The surface this binder covers is mostly helical, with exposed aromatic rings, several acidic side chains and a small contribution from a strand. It belongs to a RelE/ParE family toxin of a type II toxin-antitoxin system from Lachnospiraceae, and the binder is a nanobody. All structures and binding outcomes here are computed, and none has been measured in an assay.

Target sequence: MNYKIVYSPVAVADMGQAWDEIYEASVDFDIADNYIADLRAKLKTVSKCPKTGERLYYEGIFTGIYYVSHKKYSAFYRIRDGRIEVGRVLYNRSEHISIVIKSMDEE

Starting nanobody: QVQLVESGGALVQPGGSLRLSCAASGFAVSNAHSRWYRQAPGKEREWVAGMSASGRYTSYEDSVKGRFTISRDDARNTVYLQMNSLKPEDTAVYYCNVYYLGKYWGQGTQVTVSS

Here is the predicted structure of the unmutated complex.
Amino acid sequence: MNYKIVYSPVAVADMGQAWDEIYEASVDFDIADNYIADLRAKLKTVSKCPKTGERLYYEGIFTGIYYVSHKKYSAFYRIRDGRIEVGRVLYNRSEHISIVIKSMDEE
Amino acid sequence: QVQLVESGGALVQPGGSLRLSCAASGFAVSNAHSRWYRQAPGKEREWVAGMSASGRYTSYEDSVKGRFTISRDDARNTVYLQMNSLKPEDTAVYYCNVYYLGKYWGQGTQVTVSS
């Protein structure tokens, strides 16, 4: 059984920002497109067994948020009602952990 | 679901202008990376212009640079290609293409530049 992958409006905006950042570094539309496509493909690799994704911990406690990574970006998701619900897509920075938890807390 | 409908293709004289429209439904164009392609008879489909979802970055194929402008109207959920100083070589079917959680194509609109 494959879990359906859905993206929040914030996650879609995050991917647009990531695309811009990748384009700024590469100056190539195809490189930026493929980078985002590859990150999305990482989500598909866990769609049968979404609990196999990386687990996000805060102060030693599992937050209930999972993630996958492609190079420097991670897609953060919750598992709910037969769905993988992607809430954020962010550059890999330690300060983003609190942003992810706060923005996805209402799930 | 996601749909793209191109319109605005016509027969025009060399030197004329034409604006193509790509009306989108099922998603907001501000969340998609938009492109225009064209295909002339007997030729491969070629990229013409592109715009990032943010709208900050646009890029053009060399032969249309300075003559064609890609733009977007978020309120109308429509992507445009303004085509000025048209030449017979611009004769082709023009296709709208977006990257929004997948790659989607319109059905095309015919542009013919002839005396």

Numbering is sequential along each chain, with no antibody scheme applied. Each round mutates the parent, meaning the best design so far, and is compared with it.

Round 1 changes the binder's S to R at position 54 in CDR2 and Y to G at position 99 in CDR3. S54 hydrogen-bonds to target D20, while Y99 rests against target D33. The predicted effect is stronger binding, so this becomes the parent. R54 lies against target G16, hydrogen-bonds to Q17 and forms a salt bridge with D20. G99 makes no lasting contact, but binder R35 now meets target F29, and binder Y100 meets target M15. The charge pairing plausibly helps, though this round cannot separate the mutations.

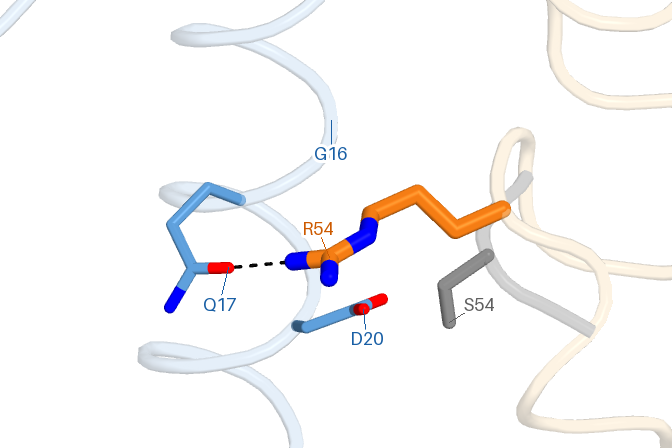
S to R at position 54 beside target G16, Q17 and D20, with the old side chain gray, the new one orange and target residues blue. Each close-up shows one of several predicted models, with close polar atoms joined by dashes; only those that persist from model to model count as bonds in the text.

Round 2 combines R to S at position 54 with T to I at position 58. R54 engages target G16, Q17 and D20, whereas T58 only grazes target F29. The variant loses predicted affinity. It has no reliable modelled placement, so its contacts cannot be read, and either mutation could be responsible.

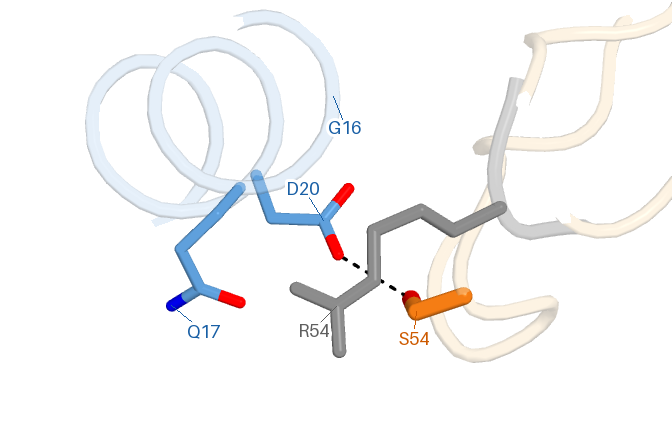
R to S at position 54, with target G16, Q17 and D20.

Round 3 tries S to M at position 59, where the CDR2 serine sits against target F29. With methionine there, binding is predicted to be reduced. No dependable complex emerges. Methionine often suits an aromatic neighbor, but here it may lack room.

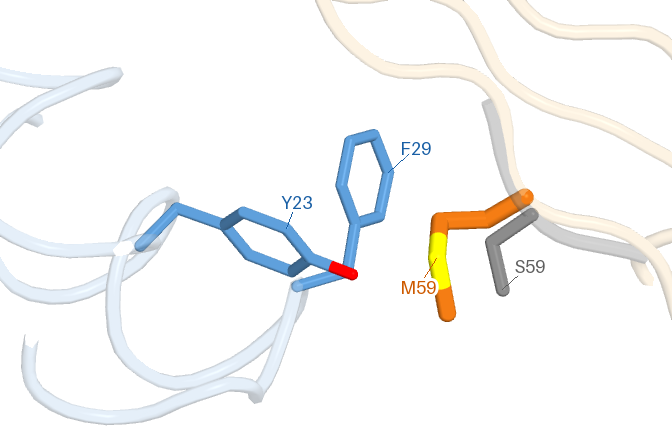
S to M at position 59, with target Y23 and F29.

Round 4 puts S to W at position 59, the same contact with target F29. The expected effect is much weaker binding. The binder's placement is uncertain, but a larger penalty for a larger side chain fits the idea of crowding.

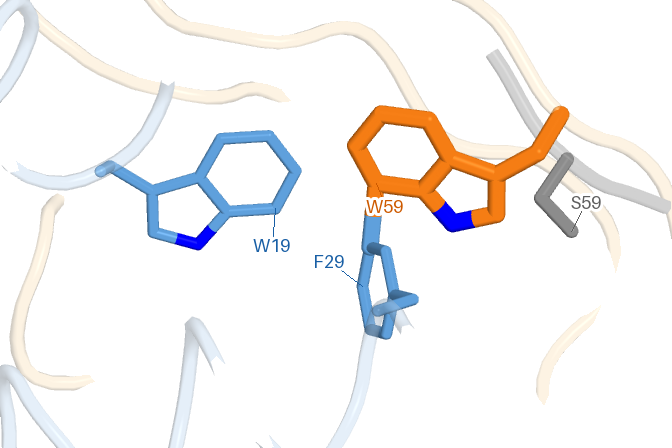
S to W at position 59, with target W19 and F29.

Round 5 makes R to S at position 54 alone, replacing the side chain that spans target G16, Q17 and D20. This variant loses computed affinity and docks unconvincingly. Arginine therefore earns its place in this parent, probably because serine is too short and has no charge to offer the aspartate.

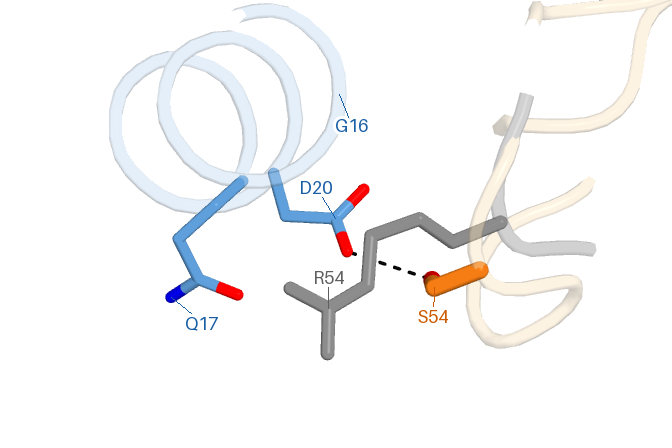
R to S at position 54, shown against target G16, Q17 and D20.

Round 6 is S to I at position 59, again replacing the serine against target F29. Predicted binding is reduced, with no trustworthy arrangement to inspect. Flexible, aromatic and branched replacements have all fared worse, suggesting that the site prefers something small or polar.

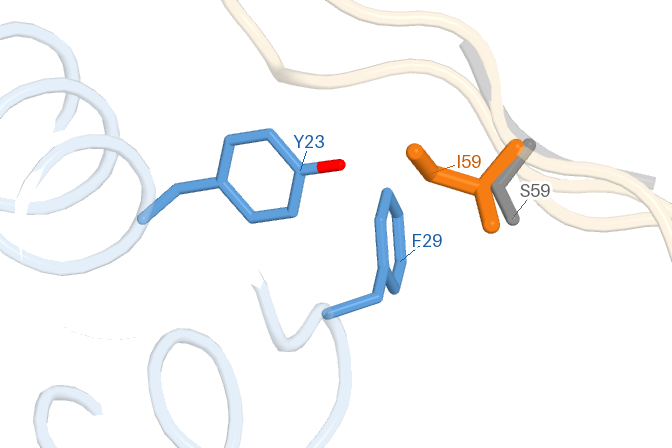
S to I at position 59, with target Y23 and F29.

Round 7 changes Y to F at position 57. This CDR2 tyrosine lies across target W19, D20, Y23 and E24, and hydrogen-bonds to E24. Binding is expected to weaken, and the modelled complex is unreliable. Since only the hydroxyl is removed, the bond to E24 is the likely loss.

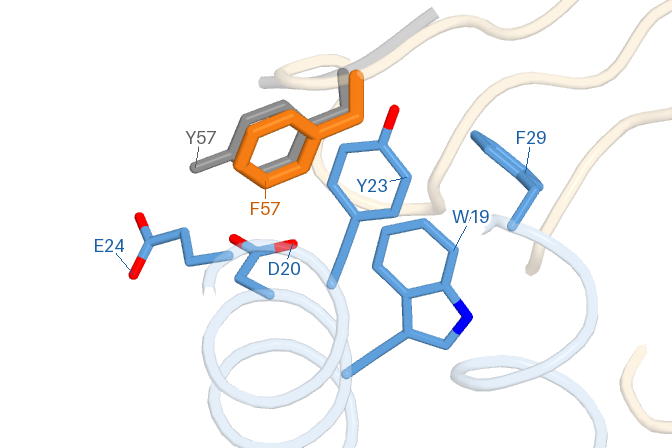
Y to F at position 57, with target W19, D20, Y23, E24 and F29.

Round 8 tests N to V at position 31, a CDR1 residue touching target V12. The valine variant loses predicted affinity and has no well-defined position on the target. Pairing two valines sounds attractive, and the known contacts do not explain the result.

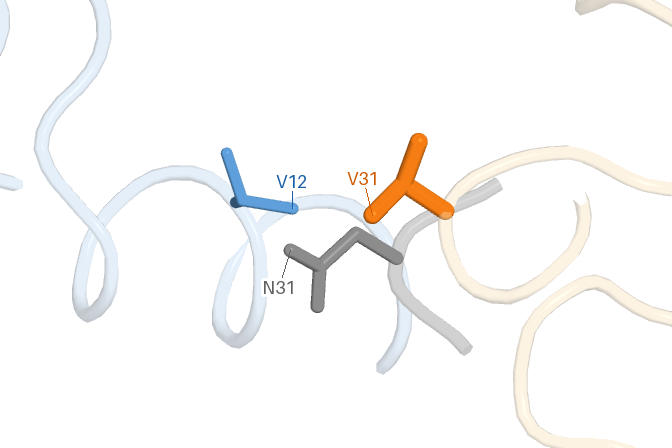
N to V at position 31, with target V12.

Round 9 introduces R to Y at position 35, where the arginine touches target F29 and forms a salt bridge with D33. Modelled binding is roughly maintained, and the parent stays. Y35 keeps the F29 contact and hydrogen-bonds to D33, while binder Y100 leaves target M15. A neutral donor with enough reach can apparently substitute for the charge here.

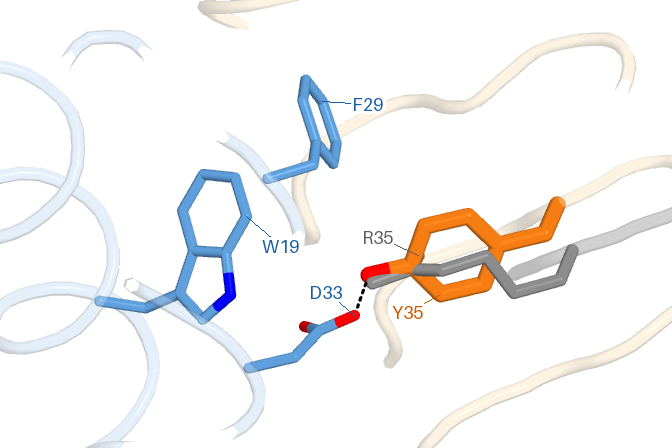
R to Y at position 35, with target W19, F29 and D33.

Round 10 pairs R to N at position 35 with L to Y at position 101. R35 contacts target F29 and D33, and L101 in CDR3 just brushes target R40. The predicted effect is weaker binding, without a credible docked structure. Asparagine may fall short of D33, or tyrosine may fit poorly, but neither is tested alone.

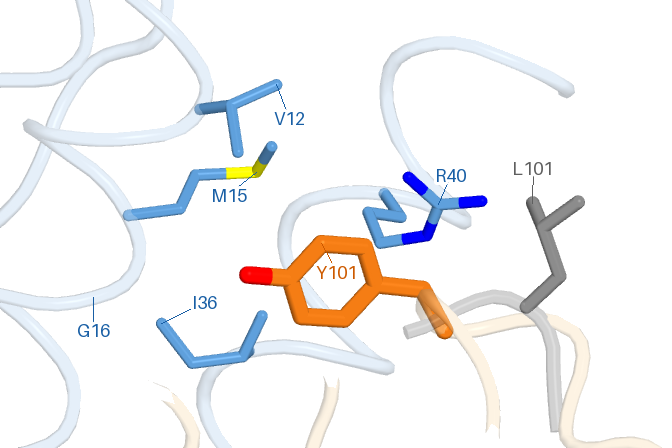
L to Y at position 101, with target V12, M15, G16, I36 and R40.

Round 11 applies R to S at position 54 and Y to F at position 57, replacing the partners of target D20 and E24. The double variant loses predicted affinity. Its placement is unresolved, but the result agrees with the cost of each mutation separately.

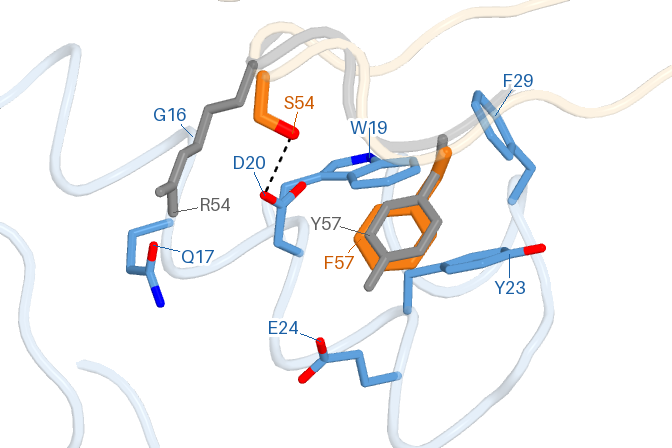
Y to F at position 57 and R to S at position 54, with target G16, Q17, W19, D20, Y23, E24 and F29.

Round 12 swaps R to K at position 54, the residue bonded to target Q17 and D20. Computed binding is about the same, so the parent keeps arginine. K54 lies against target G16 and Q17 without the hydrogen bond or salt bridge, and binder N31 loses target V12. A long, positive side chain near this acidic surface may matter more than those particular bonds.

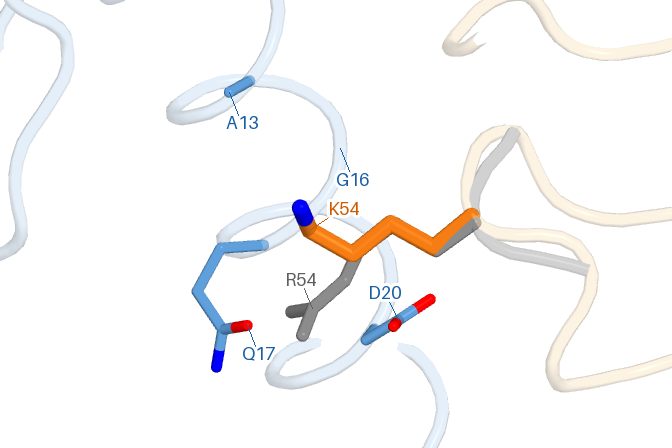
R to K at position 54, with target A13, G16, Q17 and D20.

Round 13 tries Y to H at position 57, replacing the ring that covers target W19, D20, Y23 and E24. Binding is expected to get weaker, and no convincing complex forms. Histidine can hydrogen-bond but is shorter, so the site seems to need both tyrosine's reach and its hydroxyl.

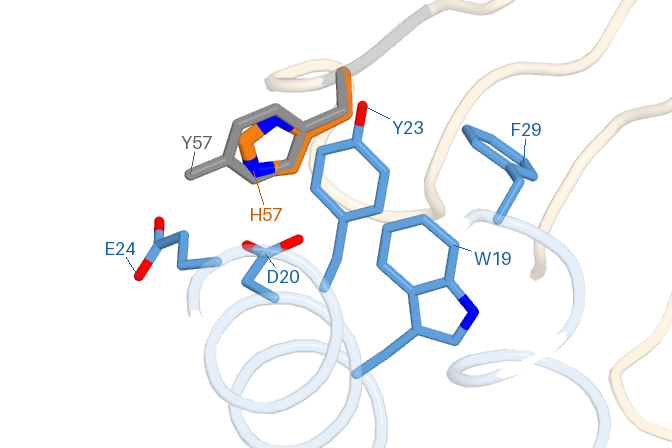
Y to H at position 57, with target W19, D20, Y23, E24 and F29.

Round 14 changes G to R at position 99, where glycine has no persistent contact with the target. The variant gains predicted affinity and becomes the parent. R99 rests against target D33 and forms a salt bridge with it. Binder R35 trades target F29 for a salt bridge with D30, binder Y57 picks up F29, and binder Y100 releases target M15. Added positive charge facing the aspartates probably drives the gain.

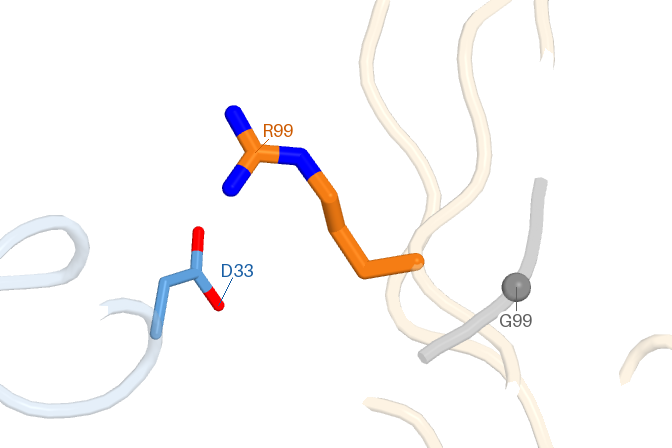
G to R at position 99, with target D33.

Round 15 makes G to R at position 50, where the glycine is only just in contact with target F29. Predicted binding is enhanced, and this mutation is carried forward. R50 lies along F29 and forms a salt bridge with target D30, which binder R35 gives up. Binder L101 also gains a backbone hydrogen bond to target R40. Arginine likely suits this spot because its long stem can cover the ring while its tip meets the acid.

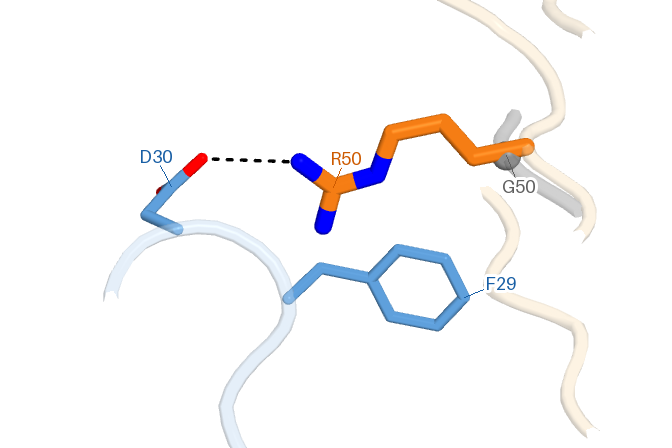
G to R at position 50, with target F29 and D30.

Round 16 tests N to E at position 31, next to target V12. Binding is predicted to be neither stronger nor weaker, and the parent is retained. E31 still touches V12, and binder R99 adds close contact with target D33. Set beside the valine result, this hints that the position prefers a polar or unbranched side chain.

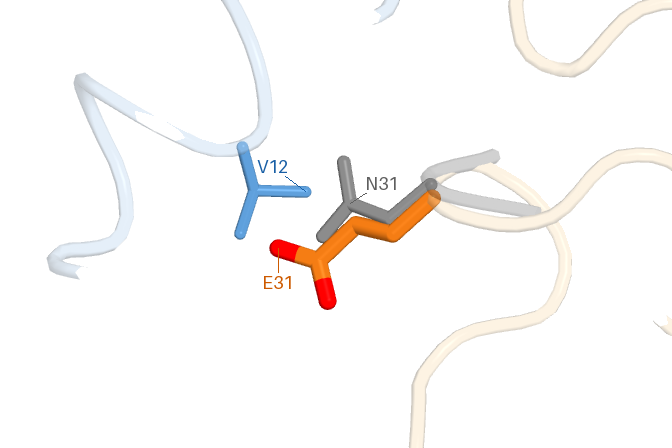
N to E at position 31, with target V12.

Round 17 is R to Y at position 54, where arginine contacts target G16, Q17 and D20. The tyrosine variant suffers a large loss of predicted affinity. Y54 still touches G16 and Q17 and hydrogen-bonds to the backbone of target A13, but leaves D20. Lysine managed without that salt bridge, so the likelier problem is replacing a flexible, positive side chain with a rigid, neutral ring.

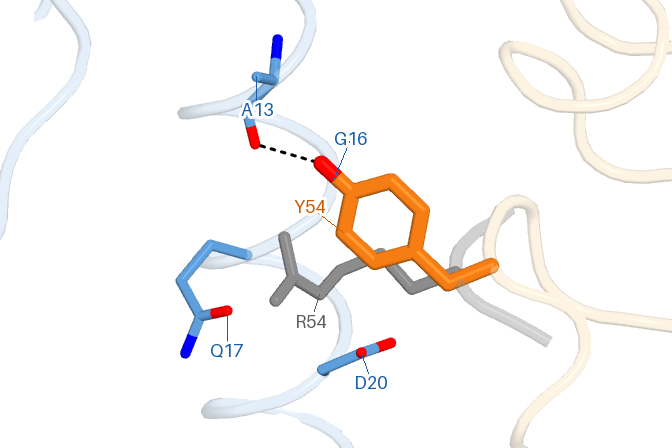
R to Y at position 54, with target A13, G16, Q17 and D20.

Round 18 changes R to F at position 50, where arginine touches target F29 and pairs with D30. Modelled binding is sharply reduced. F50 nestles against target W19 and F29 but offers D30 nothing. Aromatic contact apparently cannot replace that charge pairing.

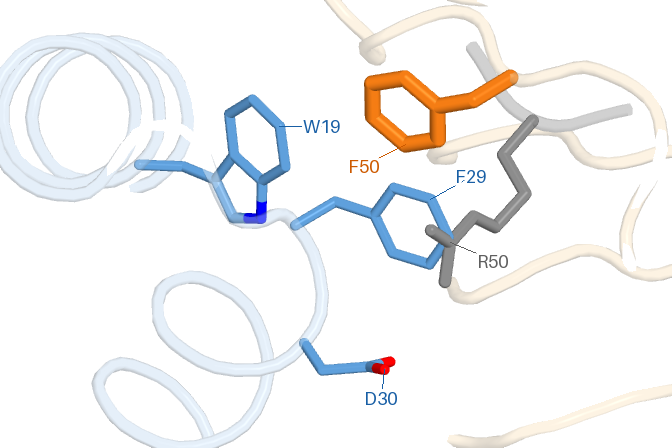
R to F at position 50, with target W19, F29 and D30.

The best design overall comes from round 15 and carries arginine at positions 50, 54 and 99. It is predicted to bind far better than the start, though its modelled interface is only moderately certain.

Final nanobody: QVQLVESGGALVQPGGSLRLSCAASGFAVSNAHSRWYRQAPGKEREWVARMSARGRYTSYEDSVKGRFTISRDDARNTVYLQMNSLKPEDTAVYYCNVRYLGKYWGQGTQVTVSS

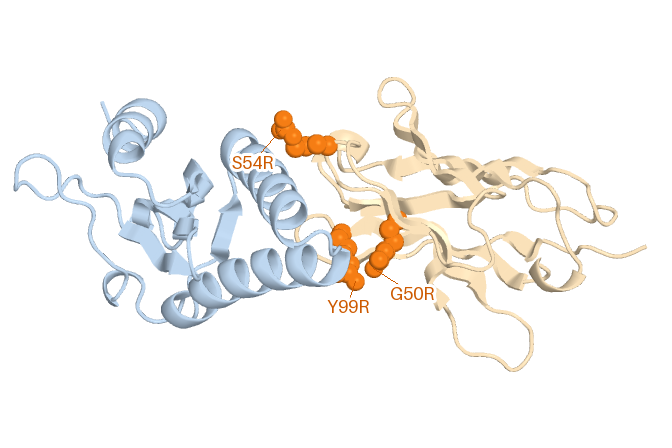
The whole final complex, with the target pale blue, the binder pale orange and side chains that differ from the start as orange spheres.

For this target, the predictions favor long, positive side chains facing its aspartates: binder R50 at D30, R99 at D33, and arginine or lysine at position 54 near D20. Binder position 35 also serves D33, with tyrosine about as good as arginine in the parent where it is tried. Binder Y57 supplies a ring across the target's aromatic patch and a hydrogen bond to E24. Binder H33 and S52 against target W19, and L101 against target Y7 and R40, complete the interface, though none is varied alone.

The predictions also favor keeping binder position 59 small and position 31 polar. They argue against larger hydrophobic residues at 59, valine at 31, phenylalanine at 50, serine or tyrosine at 54, and phenylalanine or histidine at 57.